# Designing a Minibinder Against a Single-Stranded DNA-Binding Protein

A phenylalanine on a strand is the landmark of this site, an aromatic ring that a binder can cover from several sides. It belongs to a single-stranded DNA-binding protein from Novosphingobium. The binder is a 65-residue minibinder that meets it with two helices.

Target sequence: MNKVFLSGRITSDITRFGTDTKGGVSFSLVTSRPVIKDGQVVKGEDGYPETYDQFHTIKAFNGLAKSIANHKKKGDKLLVTGEIRYTKNEKDGRTFYNTDIVADEIEFL

Starting binder: GSIELSEKARNLLEFLKWMADQLASLWEEIKEGPDPDKIKFYKEIAESYEDVRKEFIEELKKMLQ

The two are predicted to dock like this:
Amino acid sequence: MNKVFLSGRITSDITRFGTDTKGGVSFSLVTSRPVIKDGQVVKGEDGYPETYDQFHTIKAFNGLAKSIANHKKKGDKLLVTGEIRYTKNEKDGRTFYNTDIVADEIEFL
Amino acid sequence: GSIELSEKARNLLEFLKWMADQLASLWEEIKEGPDPDKIKFYKEIAESYEDVRKEFIEELKKMLQ
């Protein structure tokens, strides 16, 4: 089983590729948790909680891609269900892996 | 390289490369163990690939004008 559940906020423009019915989208989603020290939430310079942020690249296709692109934008909250996929890349003799979350379901918030 | 792609063309190319890599990976996974969900995903990417490729070619035509 390869299943991922992410609840977060869209942090990039939603890049749309192809057509409305045969295409895809790609965007960044941030998941955050507060920084805790000695049982206390640490606050930043602005008075808001400091957070540990993790950024995830989300891709979706066809009808799901159209739905995301039509109803969501940067800053919006989104629940994503999908799977993790890796792409092996080689540059200048070095190998590295990129990670993408391929959505199979979303929930608008 | 020496050729400057537009930002749109670069993004399309990167997306096409990603889809091609996924199609290759999914094909190997299907060969090792057929799975209806993987076959469906393969078909979804394959269908999207054609339209994204056409979009990329149209962008290249604009750059060569």

The landmark is the target's Phe61. Around it lie Phe17, the glycines Gly23 and Gly24, and a charged and polar edge that includes Lys59, Glu83, Arg85 and Asp100. In the starting model, binder Phe15, Trp18 and Met19 on helix 1 reach Phe61, as do Phe41, Ile45 and Ser48 on helix 2.

The structures are computed, and so is the direction of every binding change; no measurement has confirmed either. Each design below is compared with the baseline, the best design so far.

## Design 1

What do N11E, I45G and D51S do together? In the baseline, binder Asn11 packs against the target's Phe17 and Ile45 against Phe61, while Asp51 hydrogen-bonds to Thr19 and also touches Lys22.

The design is expected to be a much weaker binder, so the baseline stands. The model finds no reliable placement for it, leaving no new contacts to read. Perhaps glycine matters most, since it has no side chain to cover Phe61, but the three mutations are not separated.

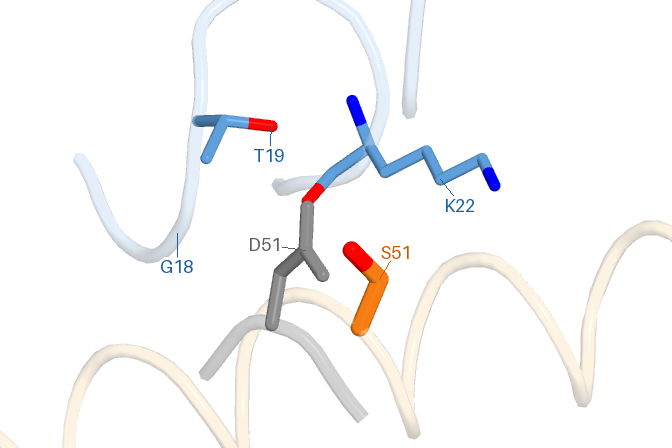
Close-up of D51S laid onto the earlier pose, near target Gly18, Thr19 and Lys22, with the old side chain gray, the new one orange and the target blue. Only one of the repeated predictions is pictured each time, with dashes for its possible hydrogen bonds; a bond that most other predictions lack is treated as absent in the text.

## Design 2

How does the complex respond to W18D, L26D and E55L? Trp18, on helix 1, packs on the target's Lys59, Phe61, Asp100 and Val102 and hydrogen-bonds to Thr87 and Asp100. Leu26 rests on Arg85, and Glu55, late in helix 2, hydrogen-bonds to the backbone of Gly18.

By the model, this design is far less likely to bind, and the baseline is kept. Its docking position is too uncertain to interpret. A likely contributor is Asp18, which swaps a broad aromatic for a small negative charge near the target's own Asp100.

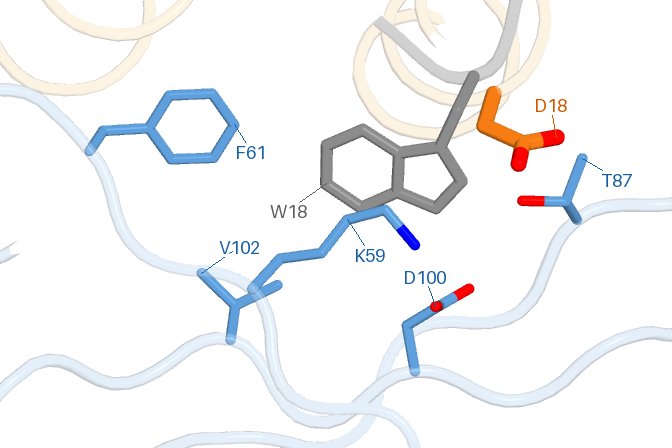
Close-up of W18D laid onto the earlier pose, with target Lys59, Phe61, Thr87, Asp100 and Val102.

## Design 3

What follows from F15L, F41D and E44I? Phe15 sits mid-helix 1 against the target's Phe17, Gly24, Lys59 and Phe61. Phe41, on helix 2, covers Phe61, Arg85 and Val102, and Glu44 only grazes Asn62.

The mutations are predicted to destabilize the complex severely; the baseline does not change. No dependable interface emerges. Asp41 may hurt by placing a charge where a ring had covered Phe61 and Val102, though the smaller Leu15 could share the blame.

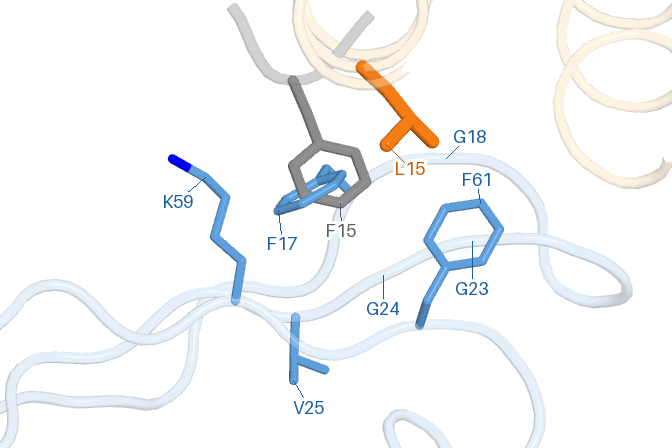
Close-up of F15L, with target Phe17, Gly18, Gly23, Gly24, Val25, Lys59 and Phe61.

## Design 4

Can the greasy contacts be rearranged with M19F, L26K, I45L and V52T? Met19 and Ile45 both pack on the target's Phe61, from helix 1 and helix 2 respectively. Leu26 touches Arg85, and Val52 touches Phe17.

This is expected to be a far weaker binder, and the baseline carries on. The model cannot settle how the partners fit together. Lys26 is one plausible cause, as it brings a positive charge toward the positive Arg85.

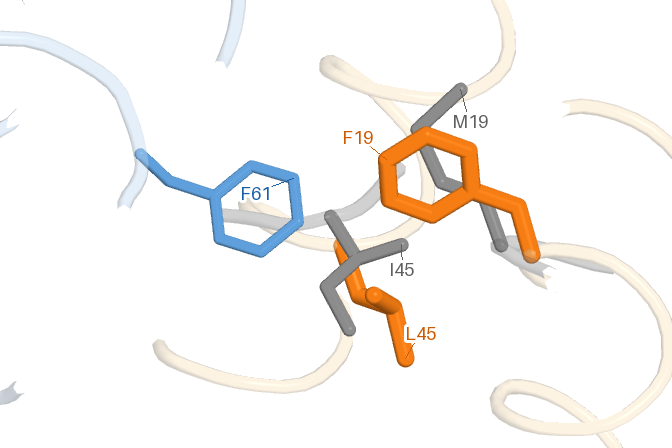
Close-up of M19F and I45L laid onto the earlier pose, with target Phe61.

## Design 5

What do F15A, L26Q, E29D and F41L change? Phe15 and Phe41 cover Phe61 from the two helices, Phe15 also reaching the target's Phe17, Gly24 and Lys59, and Phe41 its Arg85 and Val102. Leu26 packs on Arg85, and Glu29 forms a salt bridge with it.

The complex is predicted to be greatly destabilized, so the baseline remains. Again, no trustworthy arrangement is found. Lost bulk is a reasonable suspect: alanine and leucine are both smaller than phenylalanine.

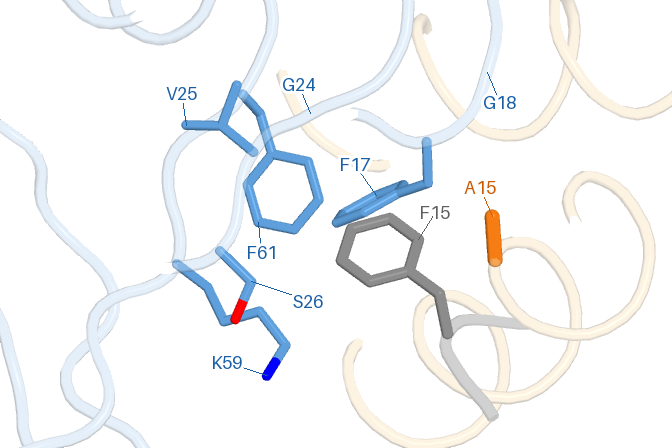
Close-up of F15A, with target Phe17, Gly18, Gly24, Val25, Ser26, Lys59 and Phe61.

## Design 6

What does S48A do by itself? Ser48, on helix 2, hydrogen-bonds to the target's Asn62 and to the backbone of Gly23, and it packs on Gly23 and Phe61.

By the model, this design is far more likely to bind, and it becomes the baseline. Ala48 gives up both hydrogen bonds but still packs on Gly23 and Phe61. Elsewhere, Lys38 gains a salt bridge with the target's Glu83, while Phe41 lets go of Phe61 and Arg85. A small nonpolar side chain probably suits this spot beside an aromatic ring better than a hydroxyl.

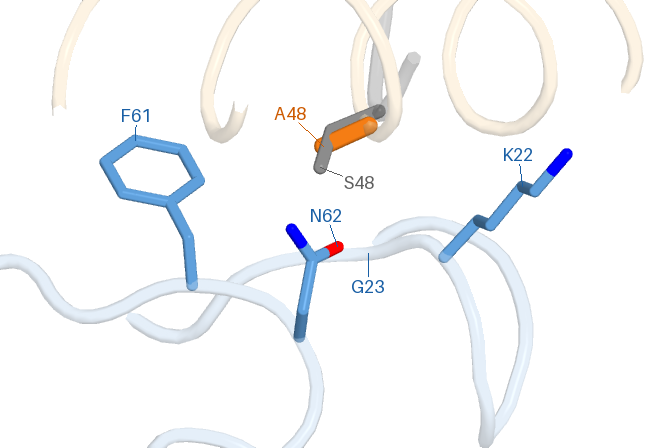
Close-up of S48A, with target Lys22, Gly23, Phe61 and Asn62.

## Design 7

Where do K8R, F41M and E44D lead? Lys8, near the start of helix 1, has no steady contact. Phe41 now packs on the target's Glu83, Val102 and Asp104, and the backbone of Glu44 hydrogen-bonds to Asn62.

The trio is predicted to stabilize the complex, and all three mutations are carried forward. Arg8 hydrogen-bonds to the backbone of the target's Arg16 and packs on Phe17. Met41 keeps Glu83 and Val102 but not Asp104, and Asp44 keeps its backbone bond. The new arginine contacts may help, although the gain belongs to the set.

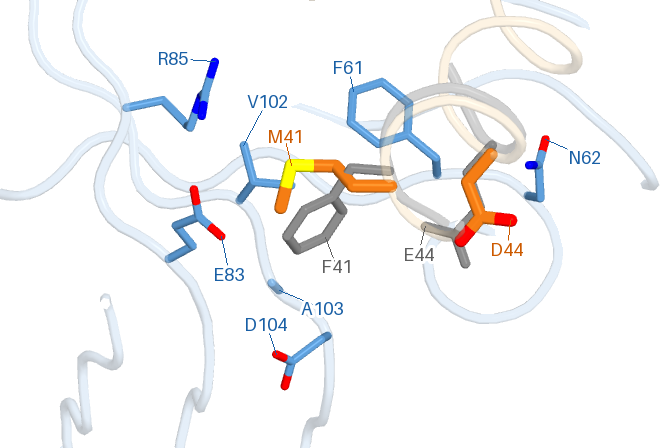
Close-up of F41M and E44D, with target Phe61, Asn62, Glu83, Arg85, Val102, Ala103 and Asp104.

## Design 8

Does D51Q alone matter? Asp51, on helix 2, hydrogen-bonds to the target's Thr19 and packs on Thr19 and Lys22.

Predicted binding is essentially unchanged, and the baseline keeps its aspartate. Gln51 loses the hydrogen bond but holds the packing, and binder Glu47 now also touches Lys22. The longer side chain's retained packing may make up for the lost bond.

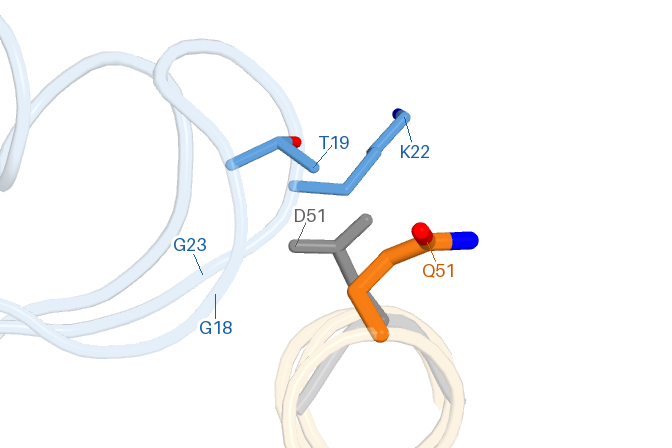
Close-up of D51Q, with target Gly18, Thr19, Lys22 and Gly23.

## Design 9

What if W18M, K38H and D51Y are combined? Trp18 still has its packing on Lys59, Phe61, Asp100 and Val102 and its bonds to Thr87 and Asp100. Lys38 pairs with the target's Glu83, close to Arg85, and Asp51 contacts Thr19 and Lys22.

The model expects neither a stronger nor a weaker binder, so the baseline is retained. Met18 keeps only Lys59 and Phe61, His38 hydrogen-bonds to Glu83, and Tyr51 packs on Thr19 and Lys22. Methionine is still large and nonpolar, which may be why Phe61 stays covered. Whether another mutation offsets a cost at position 18 is unknown.

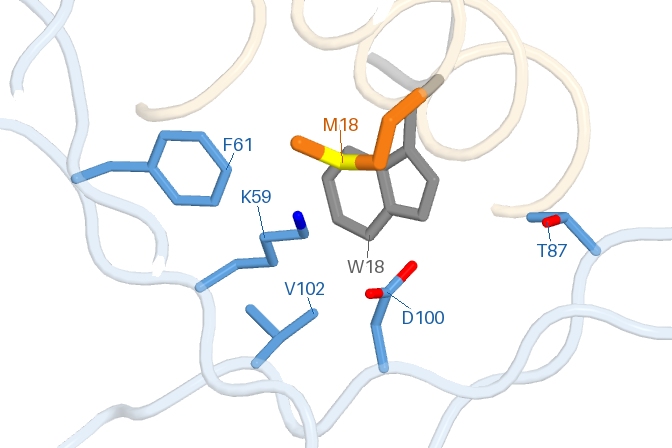
Close-up of W18M, with target Lys59, Phe61, Thr87, Asp100 and Val102.

## Design 10

How do R8V, D21L and L26Y fare on helix 1? Arg8 holds the backbone of the target's Arg16 and packs on Phe17, Asp21 touches Thr87, and Leu26 packs on Arg85.

Expect a far weaker binder, by the model; the baseline is unchanged. Val8 has no steady contact, Leu21 stays on Thr87, and Tyr26 packs on Glu83 and Arg85 with a hydrogen bond to Glu83. Binder Gln22 also loses its bond to the backbone of Tyr86. Valine cannot hydrogen-bond as arginine does, yet that loss alone hardly explains so large a drop.

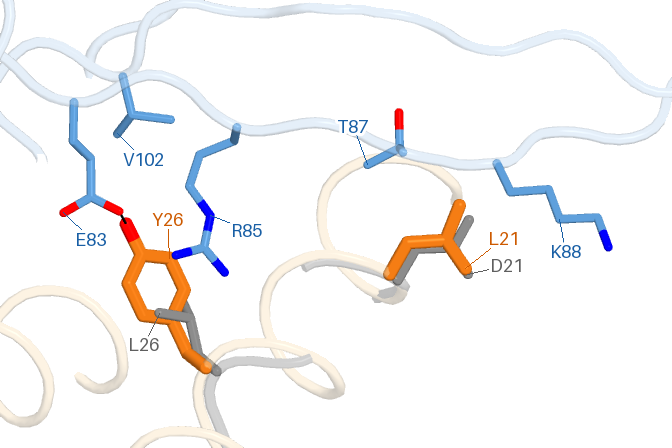
Close-up of L26Y and D21L, with target Glu83, Arg85, Thr87, Lys88 and Val102.

## Design 11

What do N11Q, D21S, D35S and D51G add up to? Asn11 packs on the target's Phe17, Asp21 on Thr87, and Asp51 on Thr19 and Lys22 with a hydrogen bond to Thr19. Asp35, in the loop between the helices, touches nothing steadily.

This design is more likely to bind, by the model, and its four mutations join the baseline. Gln11 still packs on Phe17, while Ser21 and Gly51 make only light contact. Glu47 now packs on Lys22 and Asn62, and Val52 adds Gly18. Less bulk at position 51 may let these neighbors settle closer, but the credit cannot be divided.

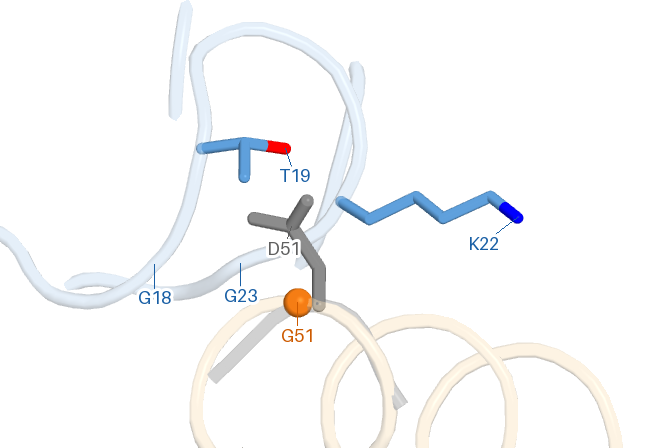
Close-up of D51G, with target Gly18, Thr19, Lys22 and Gly23.

## Design 12

Do E14D, S25Q, E47D and V52T shift the balance? Glu14 has no steady contact and Ser25 scarcely meets the target's Arg85. Glu47 packs on Lys22 and Asn62, and Val52 on Phe17 and Gly18.

Computed binding stays about level, so none of the four is adopted. Gln25 gains a hydrogen bond to the backbone of Tyr86, and Asp47 keeps Lys22 only. Thr52 makes just slight contact, and Arg8 and Gln11 both come off Phe17. The new bond may compensate for the thinner packing.

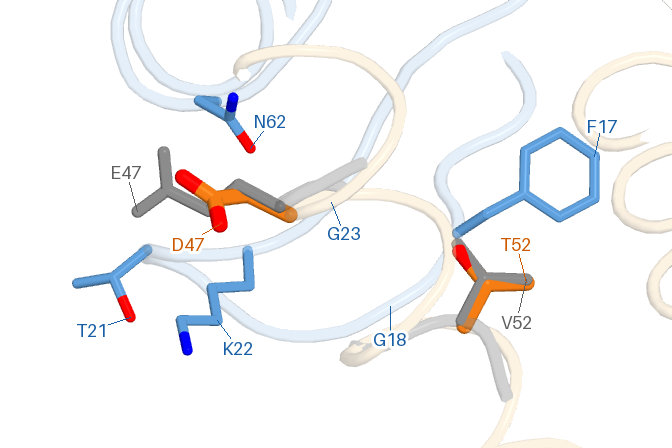
Close-up of V52T and E47D, with target Phe17, Gly18, Thr21, Lys22, Gly23 and Asn62.

## Design 13

What becomes of the interface under F15Q, V52Q and E55S? Phe15 packs on the target's Phe17, Gly24, Lys59 and Phe61. Val52 covers Phe17 and Gly18, and Glu55 hydrogen-bonds to Gly18's backbone.

A severe destabilization is predicted, and the baseline survives. The model offers no firm pose. Two polar glutamines replacing nonpolar side chains around Phe17 are a likely part of the trouble.

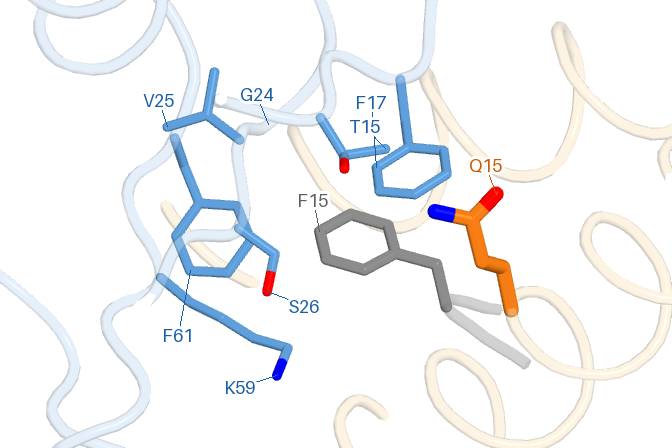
Close-up of F15Q laid onto the earlier pose, with target Thr15, Phe17, Gly24, Val25, Ser26, Lys59 and Phe61.

## Design 14

How do D44N, V52N and E55T compare, all on helix 2? Asp44's backbone hydrogen-bonds to the target's Asn62, Val52 packs on Phe17 and Gly18, and Glu55 bonds to the backbone of Gly18.

The design is expected to be a weaker binder, and the baseline holds. Asn44 keeps its backbone bond. Asn52 keeps its packing and gains a bond to Gly18's backbone, whereas Thr55 merely packs on Gly18 and Arg8 leaves Phe17. Polar asparagine may suit the spot beside Phe17 less well than valine.

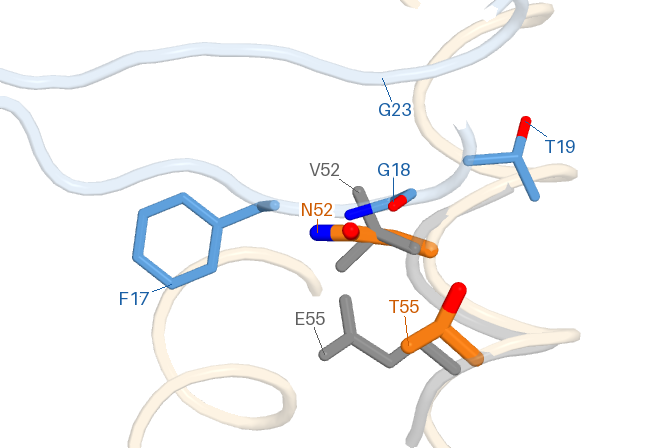
Close-up of V52N and E55T, with target Phe17, Gly18, Thr19 and Gly23.

## Design 15

What does E50Q do on its own? Glu50, on helix 2, has no steady contact with the target.

No real change in binding is predicted, so the baseline keeps glutamate. Gln50 does form a hydrogen bond to the target's Lys22. The contacts do not show why this brings no gain; possibly a neutral side chain gives up some longer-range attraction to the lysine.

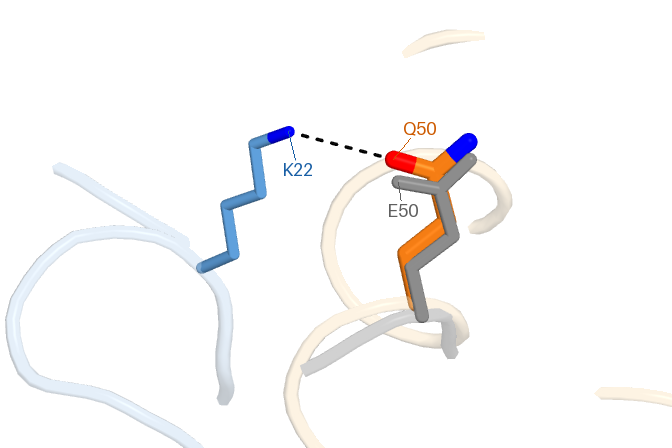
Close-up of E50Q, with target Lys22.

## Design 16

What is the effect of Q22E, L26W, A48N and E55H? Gln22 hydrogen-bonds to the target's Arg85, Thr87 and the backbone of Tyr86. Leu26 packs on Arg85, Ala48 on Gly23 and Phe61, and Glu55 bonds to the backbone of Gly18.

The model rates this design far less likely to bind, and the baseline stays put. Its interface cannot be placed with confidence. Asn48 is a fair suspect, being bulkier and more polar than alanine next to Phe61.

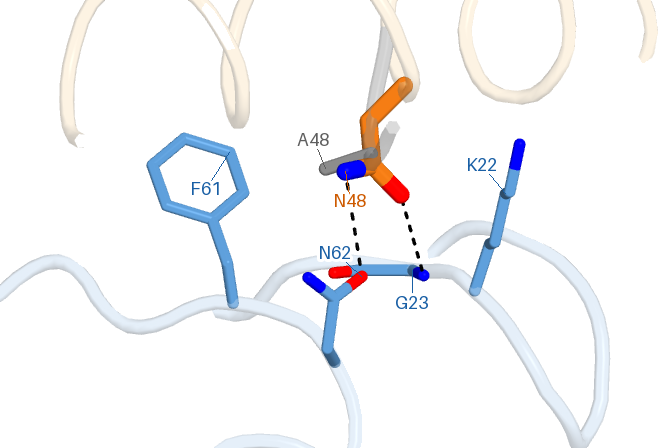
Close-up of A48N, with target Lys22, Gly23, Phe61 and Asn62.

## Design 17

Does the site accept W18K, L26W, A48M and E55Y? Trp18 packs on the target's Lys59, Phe61, Thr87, Asp100 and Val102, with hydrogen bonds to Thr87 and Asp100. Leu26 meets Arg85, Ala48 meets Gly23 and Phe61, and Glu55 bonds to Gly18's backbone.

A much weaker binder is expected, leaving the baseline in place. No clear binding mode remains. Lys18 trades an aromatic for a positive charge near the target's Lys59, which may contribute.

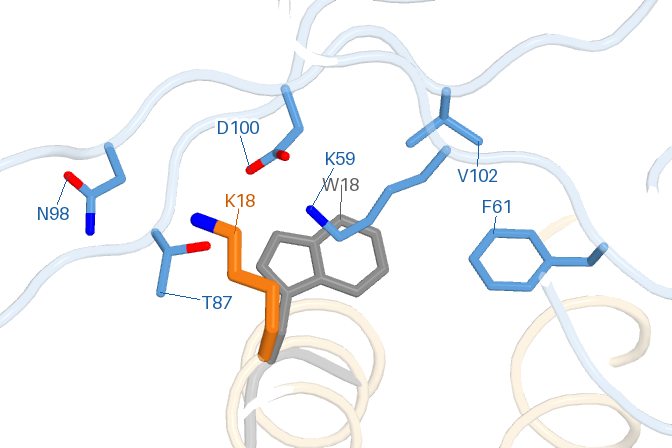
Close-up of W18K laid onto the earlier pose, with target Lys59, Phe61, Thr87, Asn98, Asp100 and Val102.

## Design 18

What about W18Q, E47H, A48H and G51L? Trp18 and Ala48 both cover the target's Phe61, Glu47 packs on Lys22 and Asn62, and Gly51 lightly brushes Gly18, Thr19 and Lys22.

These mutations are predicted to destabilize the complex strongly, so the baseline persists. The computed pose is not reliable enough to describe. Gln18 lacks tryptophan's aromatic surface, and His48 is much larger than alanine; either could matter.

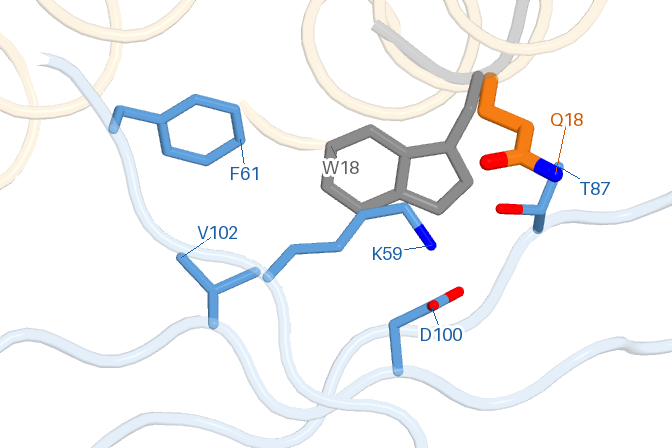
Close-up of W18Q laid onto the earlier pose, with target Lys59, Phe61, Thr87, Asp100 and Val102.

## Design 19

How do F15M, D44Y and G51I play out? Phe15 packs on the target's Phe17, Gly24, Lys59 and Phe61, Asp44's backbone bonds to Asn62, and Gly51 makes only light contact.

This is expected to be a far weaker binder, and the baseline is untouched. Met15 keeps Phe17 and Lys59 but loses Gly24 and Phe61. Tyr44 gains contacts with Phe61, Val102 and Ala103, and Ile51 packs on Gly18, Lys22 and Gly23, but Lys38 loses its salt bridge with Glu83. Losing the aromatic ring at position 15 may outweigh the added contacts.

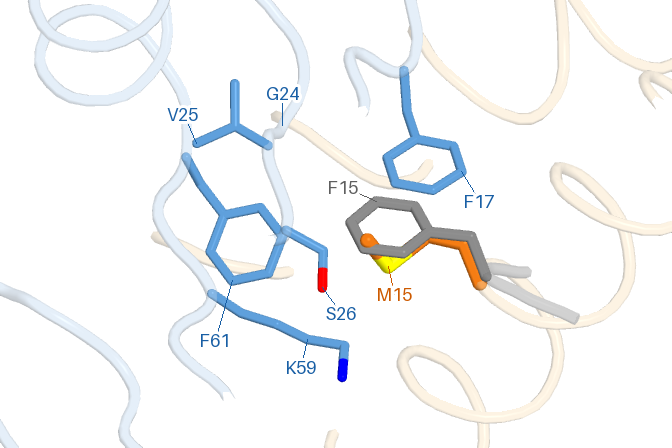
Close-up of F15M, with target Phe17, Gly24, Val25, Ser26, Lys59 and Phe61.

## What this target wants from a binder

The best design by prediction is the one reached at Design 11. It carries K8R, N11Q, D21S, D35S, F41M, E44D, S48A and D51G, and is expected to bind far more strongly than the start.

Final binder: GSIELSERARQLLEFLKWMASQLASLWEEIKEGPSPDKIKMYKDIAEAYEGVRKEFIEELKKMLQ

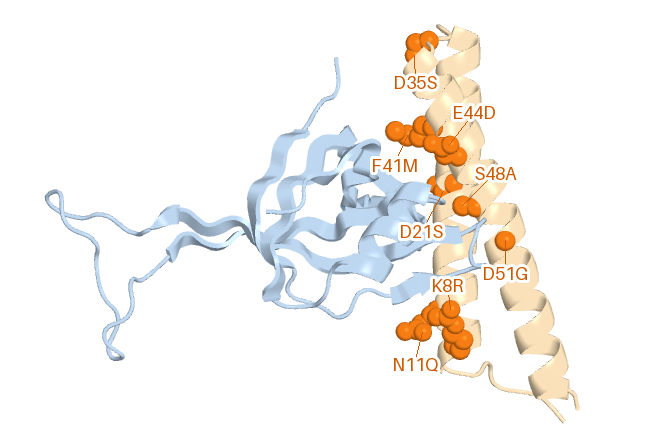
The whole final complex, with the target pale blue, the binder pale orange and the side chains that differ from the start shown as orange spheres.

The predictions favor nonpolar cover over Phe61 and Phe17. Position 15 appears to want phenylalanine: leucine, alanine, glutamine and methionine all sit in designs that fall far behind, though never alone. Position 18 favors a large nonpolar side chain. Tryptophan is kept, methionine is tolerated in one combination, and aspartate, lysine and glutamine appear only in failing sets.

Position 48 gives the clearest lesson, because S48A was tested alone: small and nonpolar is favored against Gly23 and Phe61. Larger replacements there all coincide with large predicted losses, in mixed company. Position 41 accepts methionine in a successful set, and position 52 is best left as valine, with threonine tolerated once.

At the polar edge, the predictions favor keeping Gln22 and Glu29 near Arg85, Lys38 near Glu83, and Glu55 at the backbone of Gly18. Every replacement of Glu55 accompanies a loss. Leu26 also looks worth keeping, since no design that changes it holds level. Position 51 is more forgiving: glutamine alone changes little, and glycine belongs to the best design.

What to avoid, then, is charge or lost bulk over the phenylalanines, crowding at position 48, and trust in contact number alone, since added contacts did not always bring better predicted binding.